Interviewer: The target is an ABM domain-containing protein from Bacteroidota: MTELRIVAVIVVKAEFQNELEKAFQNVVDGTRKEDGNISYDLHQDVKNPLKYTILESWKSQAAIDEHNNTDHFKAFVKAIEGKVESLSVDIIKKVY

The starting design is an 80-residue minibinder: GEEEKEAKKENARKLILYGPGGLMLLKIAMNSDKRFKPFGENPRLMEIAREAGENLGNREKIRELKKEFLELFEKAVDEQ

The predicted pose of the binder on its target:
Amino acid sequence: MTELRIVAVIVVKAEFQNELEKAFQNVVDGTRKEDGNISYDLHQDVKNPLKYTILESWKSQAAIDEHNNTDHFKAFVKAIEGKVESLSVDIIKKVY
Amino acid sequence: GEEEKEAKKENARKLILYGPGGLMLLKIAMNSDKRFKPFGENPRLMEIAREAGENLGNREKIRELKKEFLELFEKAVDEQ
Repeated sequence: MTELRIVAVIVVKAEFQNELEKAFQNVVDGTRKEDGNISYDLHQDVKNPLKYTILESWKSQAAIDEHNNTDHFKAFVKAIEGKVESLSVDIIKKVY
Repeated sequence: GEEEKEAKKENARKLILYGPGGLMLLKIAMNSDKRFKPFGENPRLMEIAREAGENLGNREKIRELKKEFLELFEKAVDEQ
């Protein structure tokens, strides 16, 4: 099995920042309980407080697929709808 | 330019490769992210993303939806 890393960058709209703090906490807490999750850590950019980065490590693609079908992932997606300025996801593997 | 079009296609491919939820994330981007908002006016792209959210446990359906989404999205990018 090949471990996969994810860099998820989410820039939130300023008017929704406070309400989204709970949504971020809920998805982090739920995700850390998944057997296939190695780590799932929320970061805030030091210069742009609206820019969040989740650094994730997963045991496999199958683990990521299972994560996408969880209630906490679906709830997070619903919570951020209409409330973000941008969203990107990079899937990477350690090569050195 | 052609470089900007390829970047949009590559970002969509990355989200589709993320997992079954990638189409739900593309729906978020098409509603909010400046790079993707013009494509949110395409009813079929939005409907595919909605259907994916309702079928996340159905591998066959998700595979079909990803294929259709990418074909339509890349065509729409080329037509900009």

Where do they meet?

Designer: The binder's first two helices and nearby loops lie against a helical stretch of the target, from Q61 to I80, and the loop and strand that follow, through I91. All structures and binding outcomes here are computed, not measured.

Interviewer: Binder Y18, in helix 1, nestles among target I6, I64, N68, F73, V89 and I91, with hydrogen bonds to N68 and, through its backbone, Q61. Is the Y18→E mutant a stronger binder than the start?

Designer: No, it is predicted to be far weaker, with no reliable bound arrangement. Putting a charge in that largely hydrophobic pocket probably costs dearly.

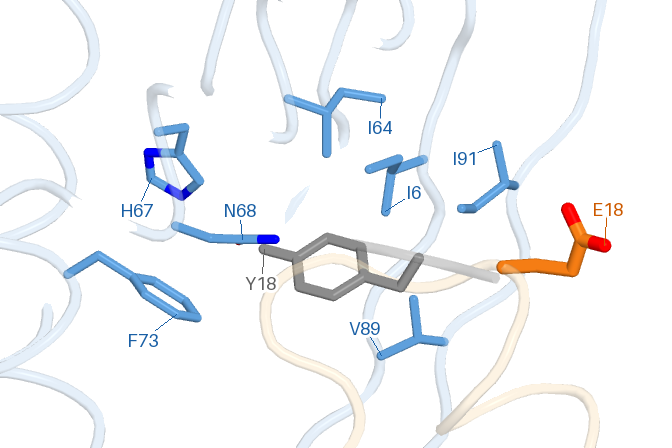
Y18→E, with the old side chain gray, the new one orange, and target I6, I64, H67, N68, F73, V89 and I91 blue. Only one of the repeated predictions is pictured each time, with dashes for its possible hydrogen bonds; the discussion ignores those that don't recur across predictions.

Interviewer: G57, in a binder loop, grazes target N69. Does G57→S improve the fit?

Designer: Yes, predicted binding improves, and this mutant becomes the current lead. Serine also only grazes N69, so contacts don't explain the gain. It may steady the loop, being less flexible than glycine.

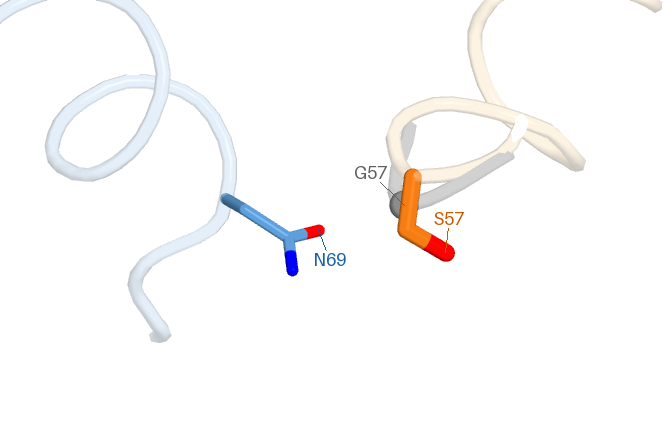
G57→S beside target N69.

Interviewer: Binder K27, in helix 2, forms a salt bridge with target E81. Good or bad for binding: K27→Y?

Designer: Very bad, in the prediction. The complex becomes uncertain, plausibly because neutral tyrosine cannot replace the charge pairing.

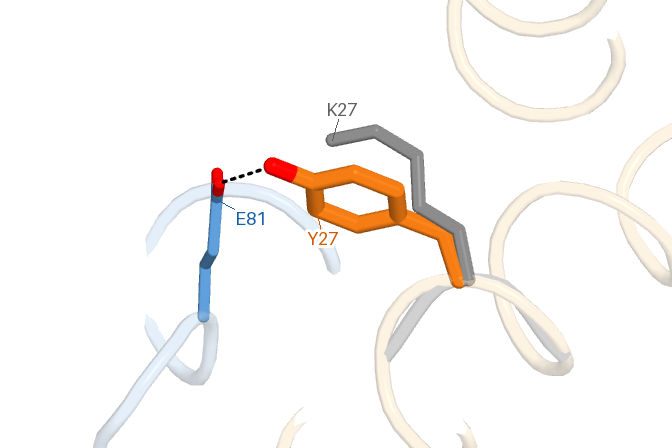
K27→Y beside target E81.

Interviewer: A turn along that helix, N31 only brushes target E81 in the current lead. If N31→K were the only difference, would binding remain the same?

Designer: Yes, it is expected to stay about the same, so asparagine remains. Lysine rests against E81 and forms a salt bridge, but may add little when binder K27 already pairs with that charge.

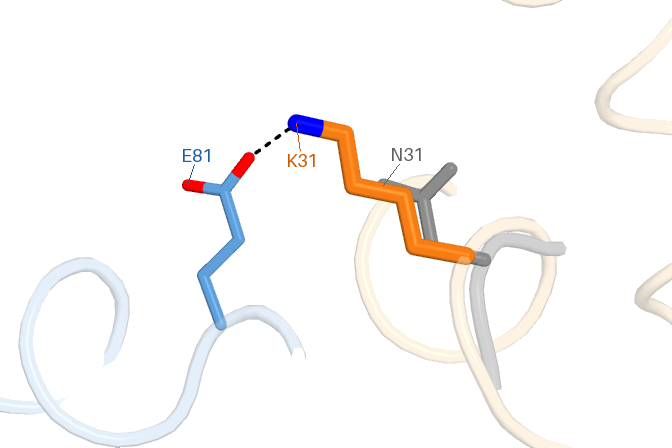
N31→K beside target E81.

Interviewer: Back at binder K27 and its salt bridge to target E81, give a verdict on K27→F: tighter, looser or the same?

Designer: Much looser, as modelled, with no dependable placement. Both aromatic replacements remove the positive charge, which suggests that the charge matters here.

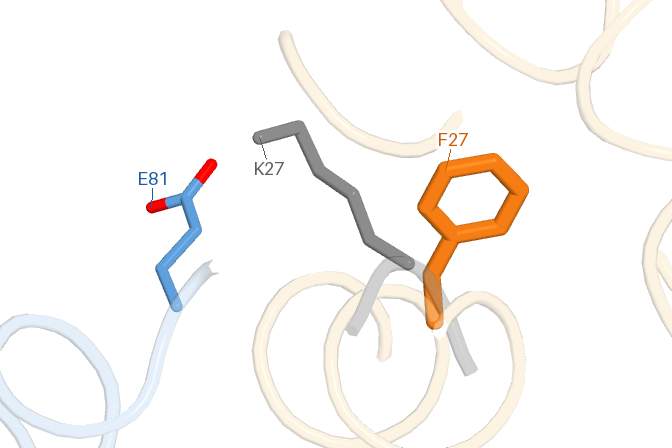
K27→F near target E81, with the mutant laid onto the earlier design's pose.

Interviewer: Binder L17, in helix 1, makes only glancing contact with target Q61 and I91. Is L17→T a stronger binder than the current lead?

Designer: No, it is predicted to be weaker. Threonine keeps those glancing contacts, while binder Y18 gains packing against target I91 and binder S57 a hydrogen bond to target N69. None of that explains the loss, but threonine branches at its beta carbon and may suit the helix less well.

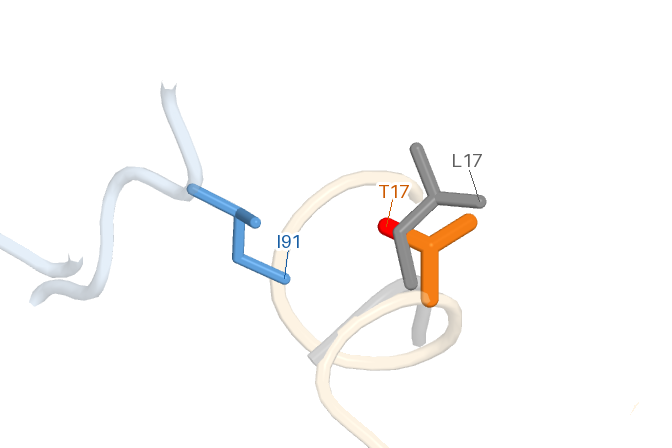
L17→T beside target I91.

Interviewer: R35, in a binder loop, hydrogen-bonds to the backbone of target L87. Does R35→K improve complementarity?

Designer: No, computed binding worsens sharply. Lysine keeps the charge but holds no lasting contact with the target. Arginine's reach and branched set of hydrogen-bond donors are probably what count.

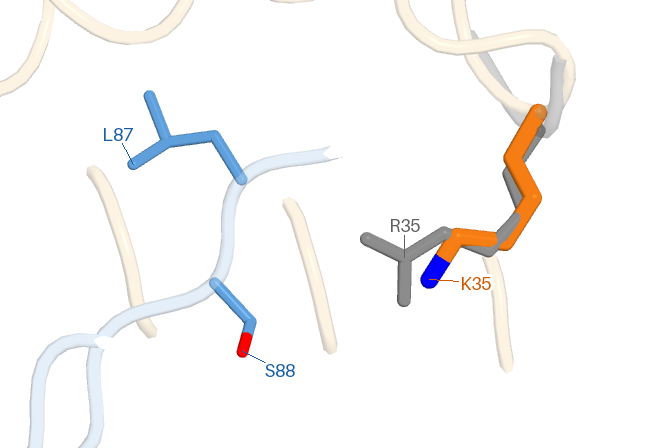
R35→K beside target L87 and S88.

Interviewer: Binder loop residue L56 leans on target K74. Is L56→K good or bad for binding?

Designer: The prediction is very bad, and leaves the binder's position unresolved. Losing leucine's nonpolar shape may be responsible, perhaps compounded by repulsion from K74.

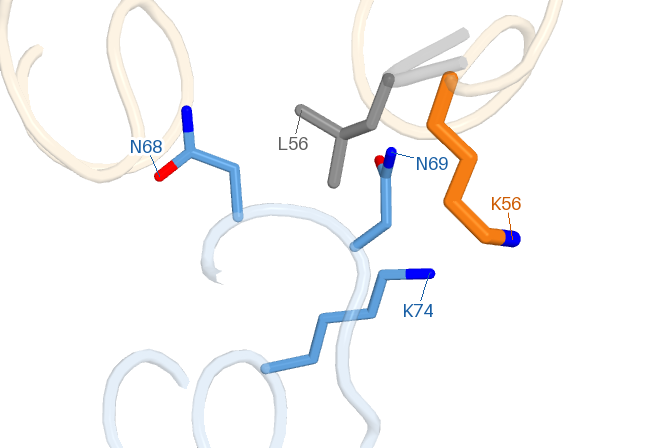
L56→K near target N68, N69 and K74.

Interviewer: Binder S32, at the end of helix 2, sits against target V84 and hydrogen-bonds to its backbone. With S32→F as the only difference, would binding stay the same?

Designer: No, it is expected to fall steeply, and no convincing complex emerges. Phenylalanine has no hydroxyl to offer and is probably too bulky so close to the target's loop.

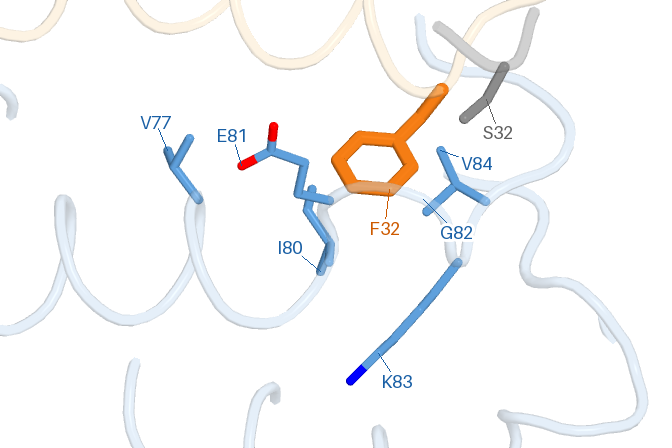
S32→F laid onto the earlier design's pose, near target V77 and I80 through V84.

Interviewer: Next door, binder loop residue D33 touches target S86 and hydrogen-bonds to the backbone of target L87. Your verdict on D33→E?

Designer: Far looser by prediction, with the bound geometry in doubt. The charge is unchanged, so the extra methylene probably pushes the carboxylate out of position.

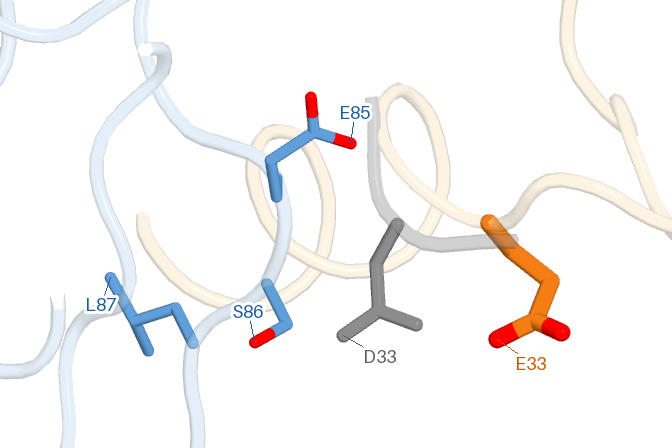
D33→E beside target E85, S86 and L87.

Interviewer: Binder L17 still just skims target Q61 and I91. Does L17→V make a stronger binder?

Designer: No, modelled binding is weaker, although valine skims the same residues. Valine and threonine are both beta-branched, so leucine's advantage may lie in supporting the binder's own helix.

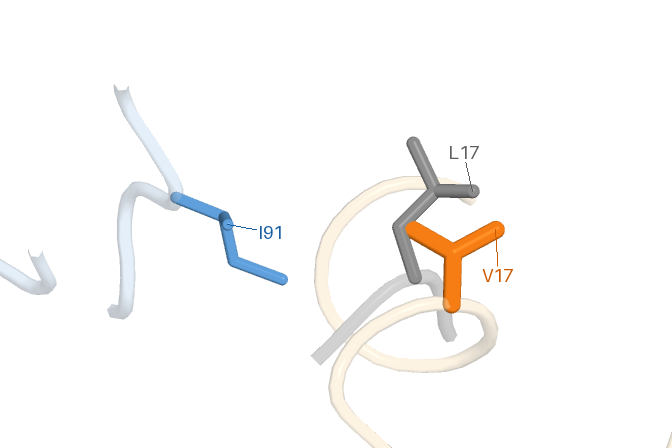
L17→V beside target I91.

Interviewer: Binder I28, in helix 2, presses against target V77, E81 and L87. Does I28→V improve the fit?

Designer: Yes, predicted binding improves, and V28 joins S57 in the current lead. Valine keeps target E81 and L87 and trades V77 for I80. Being one carbon smaller may let the helix settle more comfortably.

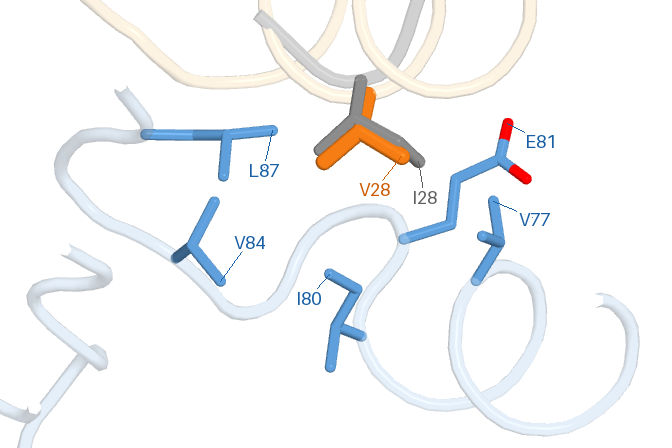
I28→V among target V77, I80, E81, V84 and L87.

Interviewer: Binder G22, early in helix 2, lies just within reach of target N68. Good or bad for binding: G22→S?

Designer: It is predicted to be very bad, with no trustworthy docked structure. So faint a contact doesn't explain that. The binder's fold may have no room for a side chain here.

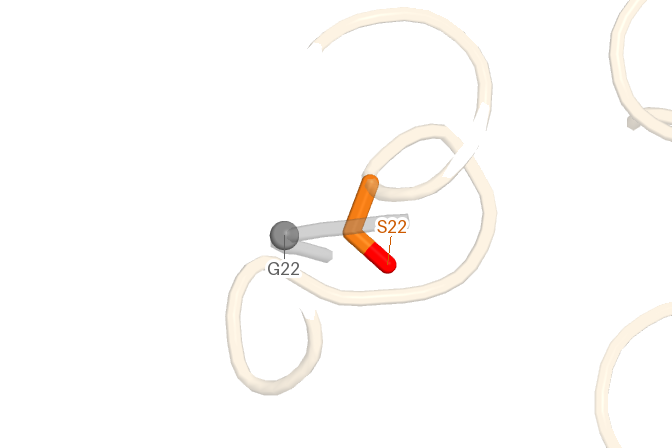
G22→S, with no target residue close enough to be drawn.

Interviewer: Binder M24, in helix 2, lies against target K74 and V77. If M24→Y were the only change, would binding hold steady?

Designer: No, it is expected to decrease. Tyrosine keeps V77 but loses K74, probably because a rigid ring adapts less well than flexible methionine.

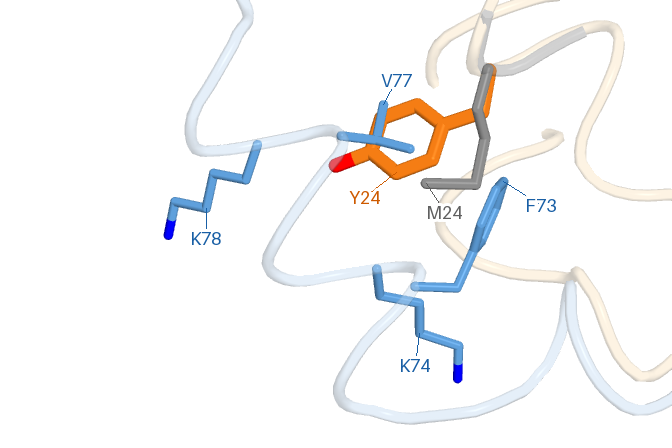
M24→Y near target F73, K74, V77 and K78.

Interviewer: Binder A29, also in helix 2, has no persistent target contact. Your verdict on A29→L?

Designer: Tighter, as computed, and L29 joins the current lead. It reaches target S86 and L87, while binder N11 gains a hydrogen bond to the L87 backbone and binder K14 packs against target D90. In exchange, binder V28 and D33 lose their contacts with L87, and D33 moves from target S86 to E85. The new contacts along the strand apparently outweigh those losses.

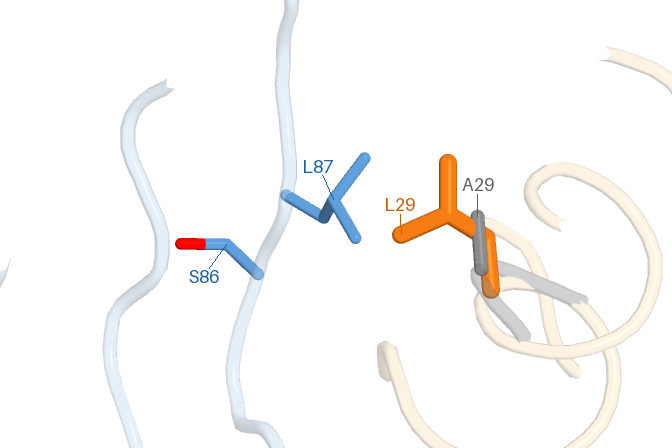
A29→L beside target S86 and L87.

Interviewer: Binder Y18 still fills its pocket and hydrogen-bonds to target N68. Is Y18→F stronger than the current lead?

Designer: No, it is predicted to be weaker. The ring's packing and the backbone bond to target Q61 survive, but the bond to N68 goes, suggesting that the hydroxyl contributes.

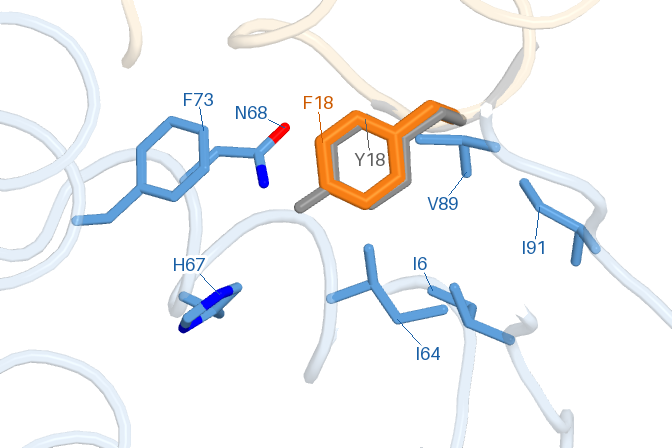
Y18→F among target I6, I64, H67, N68, F73, V89 and I91.

Interviewer: Binder L56 now rests on target N69. Does L56→N improve complementarity?

Designer: No, modelled binding worsens greatly. Asparagine touches and hydrogen-bonds to target K74, but the binder shifts. Its Y18 loses target I6, and its N11 loses target L87. The new contacts seem to come at the expense of the wider fit.

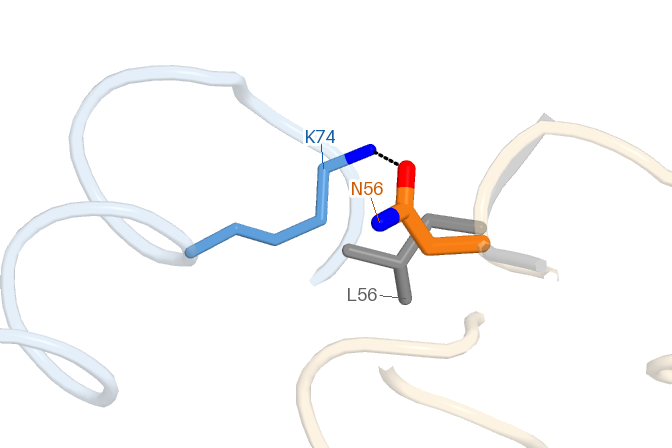
L56→N near target K74, with the old binder laid onto the new pose.

Interviewer: Binder A7, in helix 1, makes no regular contact with the target. Good or bad: A7→K?

Designer: Very bad, in the prediction. Lysine finds no stable partner on the target either, so the contacts leave this unexplained.

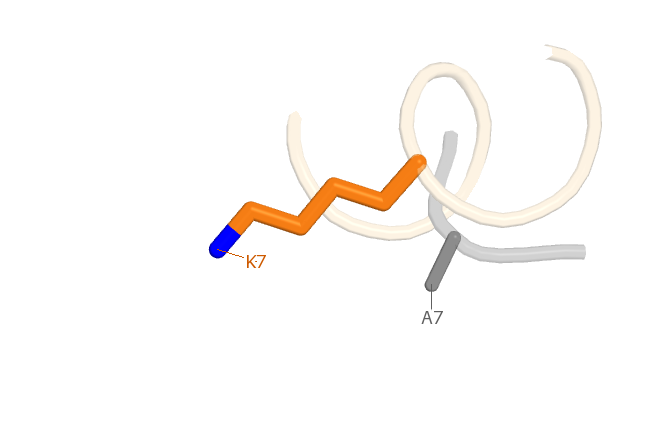
A7→K, with the old binder laid onto the new pose and no target residue near enough to draw.

Interviewer: Take binder L56 again, against target N69. Would binding remain the same with L56→V alone?

Designer: No, it is expected to decrease sharply. Valine touches target N69 and K74, but binder N11 and Y18 lose their hydrogen bonds to target L87 and N68, respectively. Since lysine and asparagine also fare poorly, leucine's particular shape seems to matter.

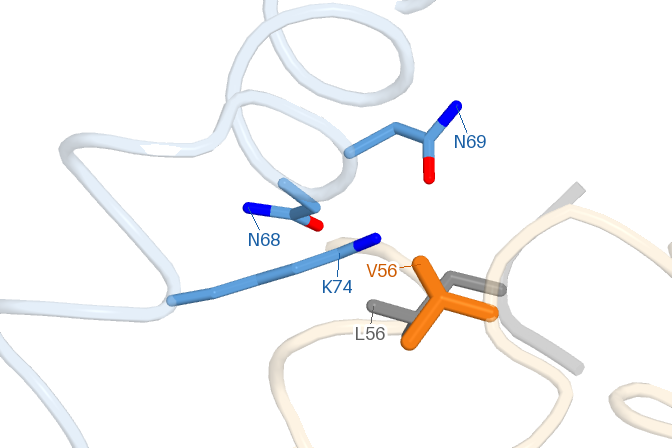
L56→V near target N68, N69 and K74.

Interviewer: Which design comes out best overall?

Designer: I28→V + A29→L + G57→S, predicted to bind far better than the start, with a confidently modelled interface: GEEEKEAKKENARKLILYGPGGLMLLKVLMNSDKRFKPFGENPRLMEIAREAGENLSNREKIRELKKEFLELFEKAVDEQ

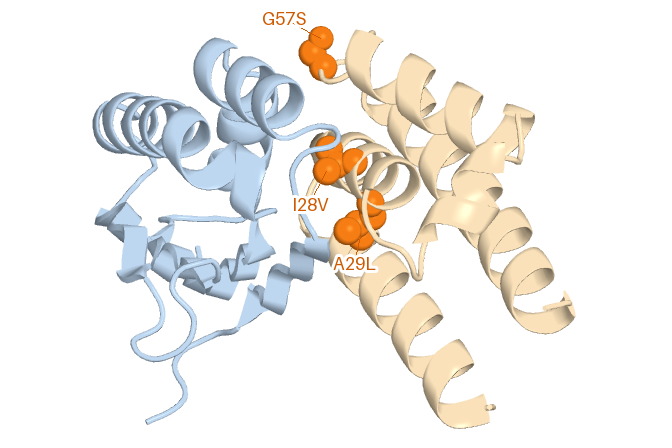
The final complex, with the target pale blue, the binder pale orange and the side chains that differ from the start as orange spheres.

Interviewer: What does this target want from a binder?

Designer: The predictions favor tyrosine at binder position 18, its ring in the hydrophobic pocket and its hydroxyl bonded to target N68. Along helix 2 they favor flexible M24, compact V28, and L29 reaching the target's strand, with positive K27 facing target E81 and small, polar S32 at the target's loop. In the binder's loops they prefer L56 and S57. D33 and R35 also beat their closest chemical relatives, though neither keeps its bond to target L87 in the final design.

They disfavor a negative charge at binder position 18, aromatic rings at 24, 27 or 32, and beta-branching at 17. Serine at 22 and lysine at 7 are also costly in the predictions, so a position with little target contact is not necessarily free to change.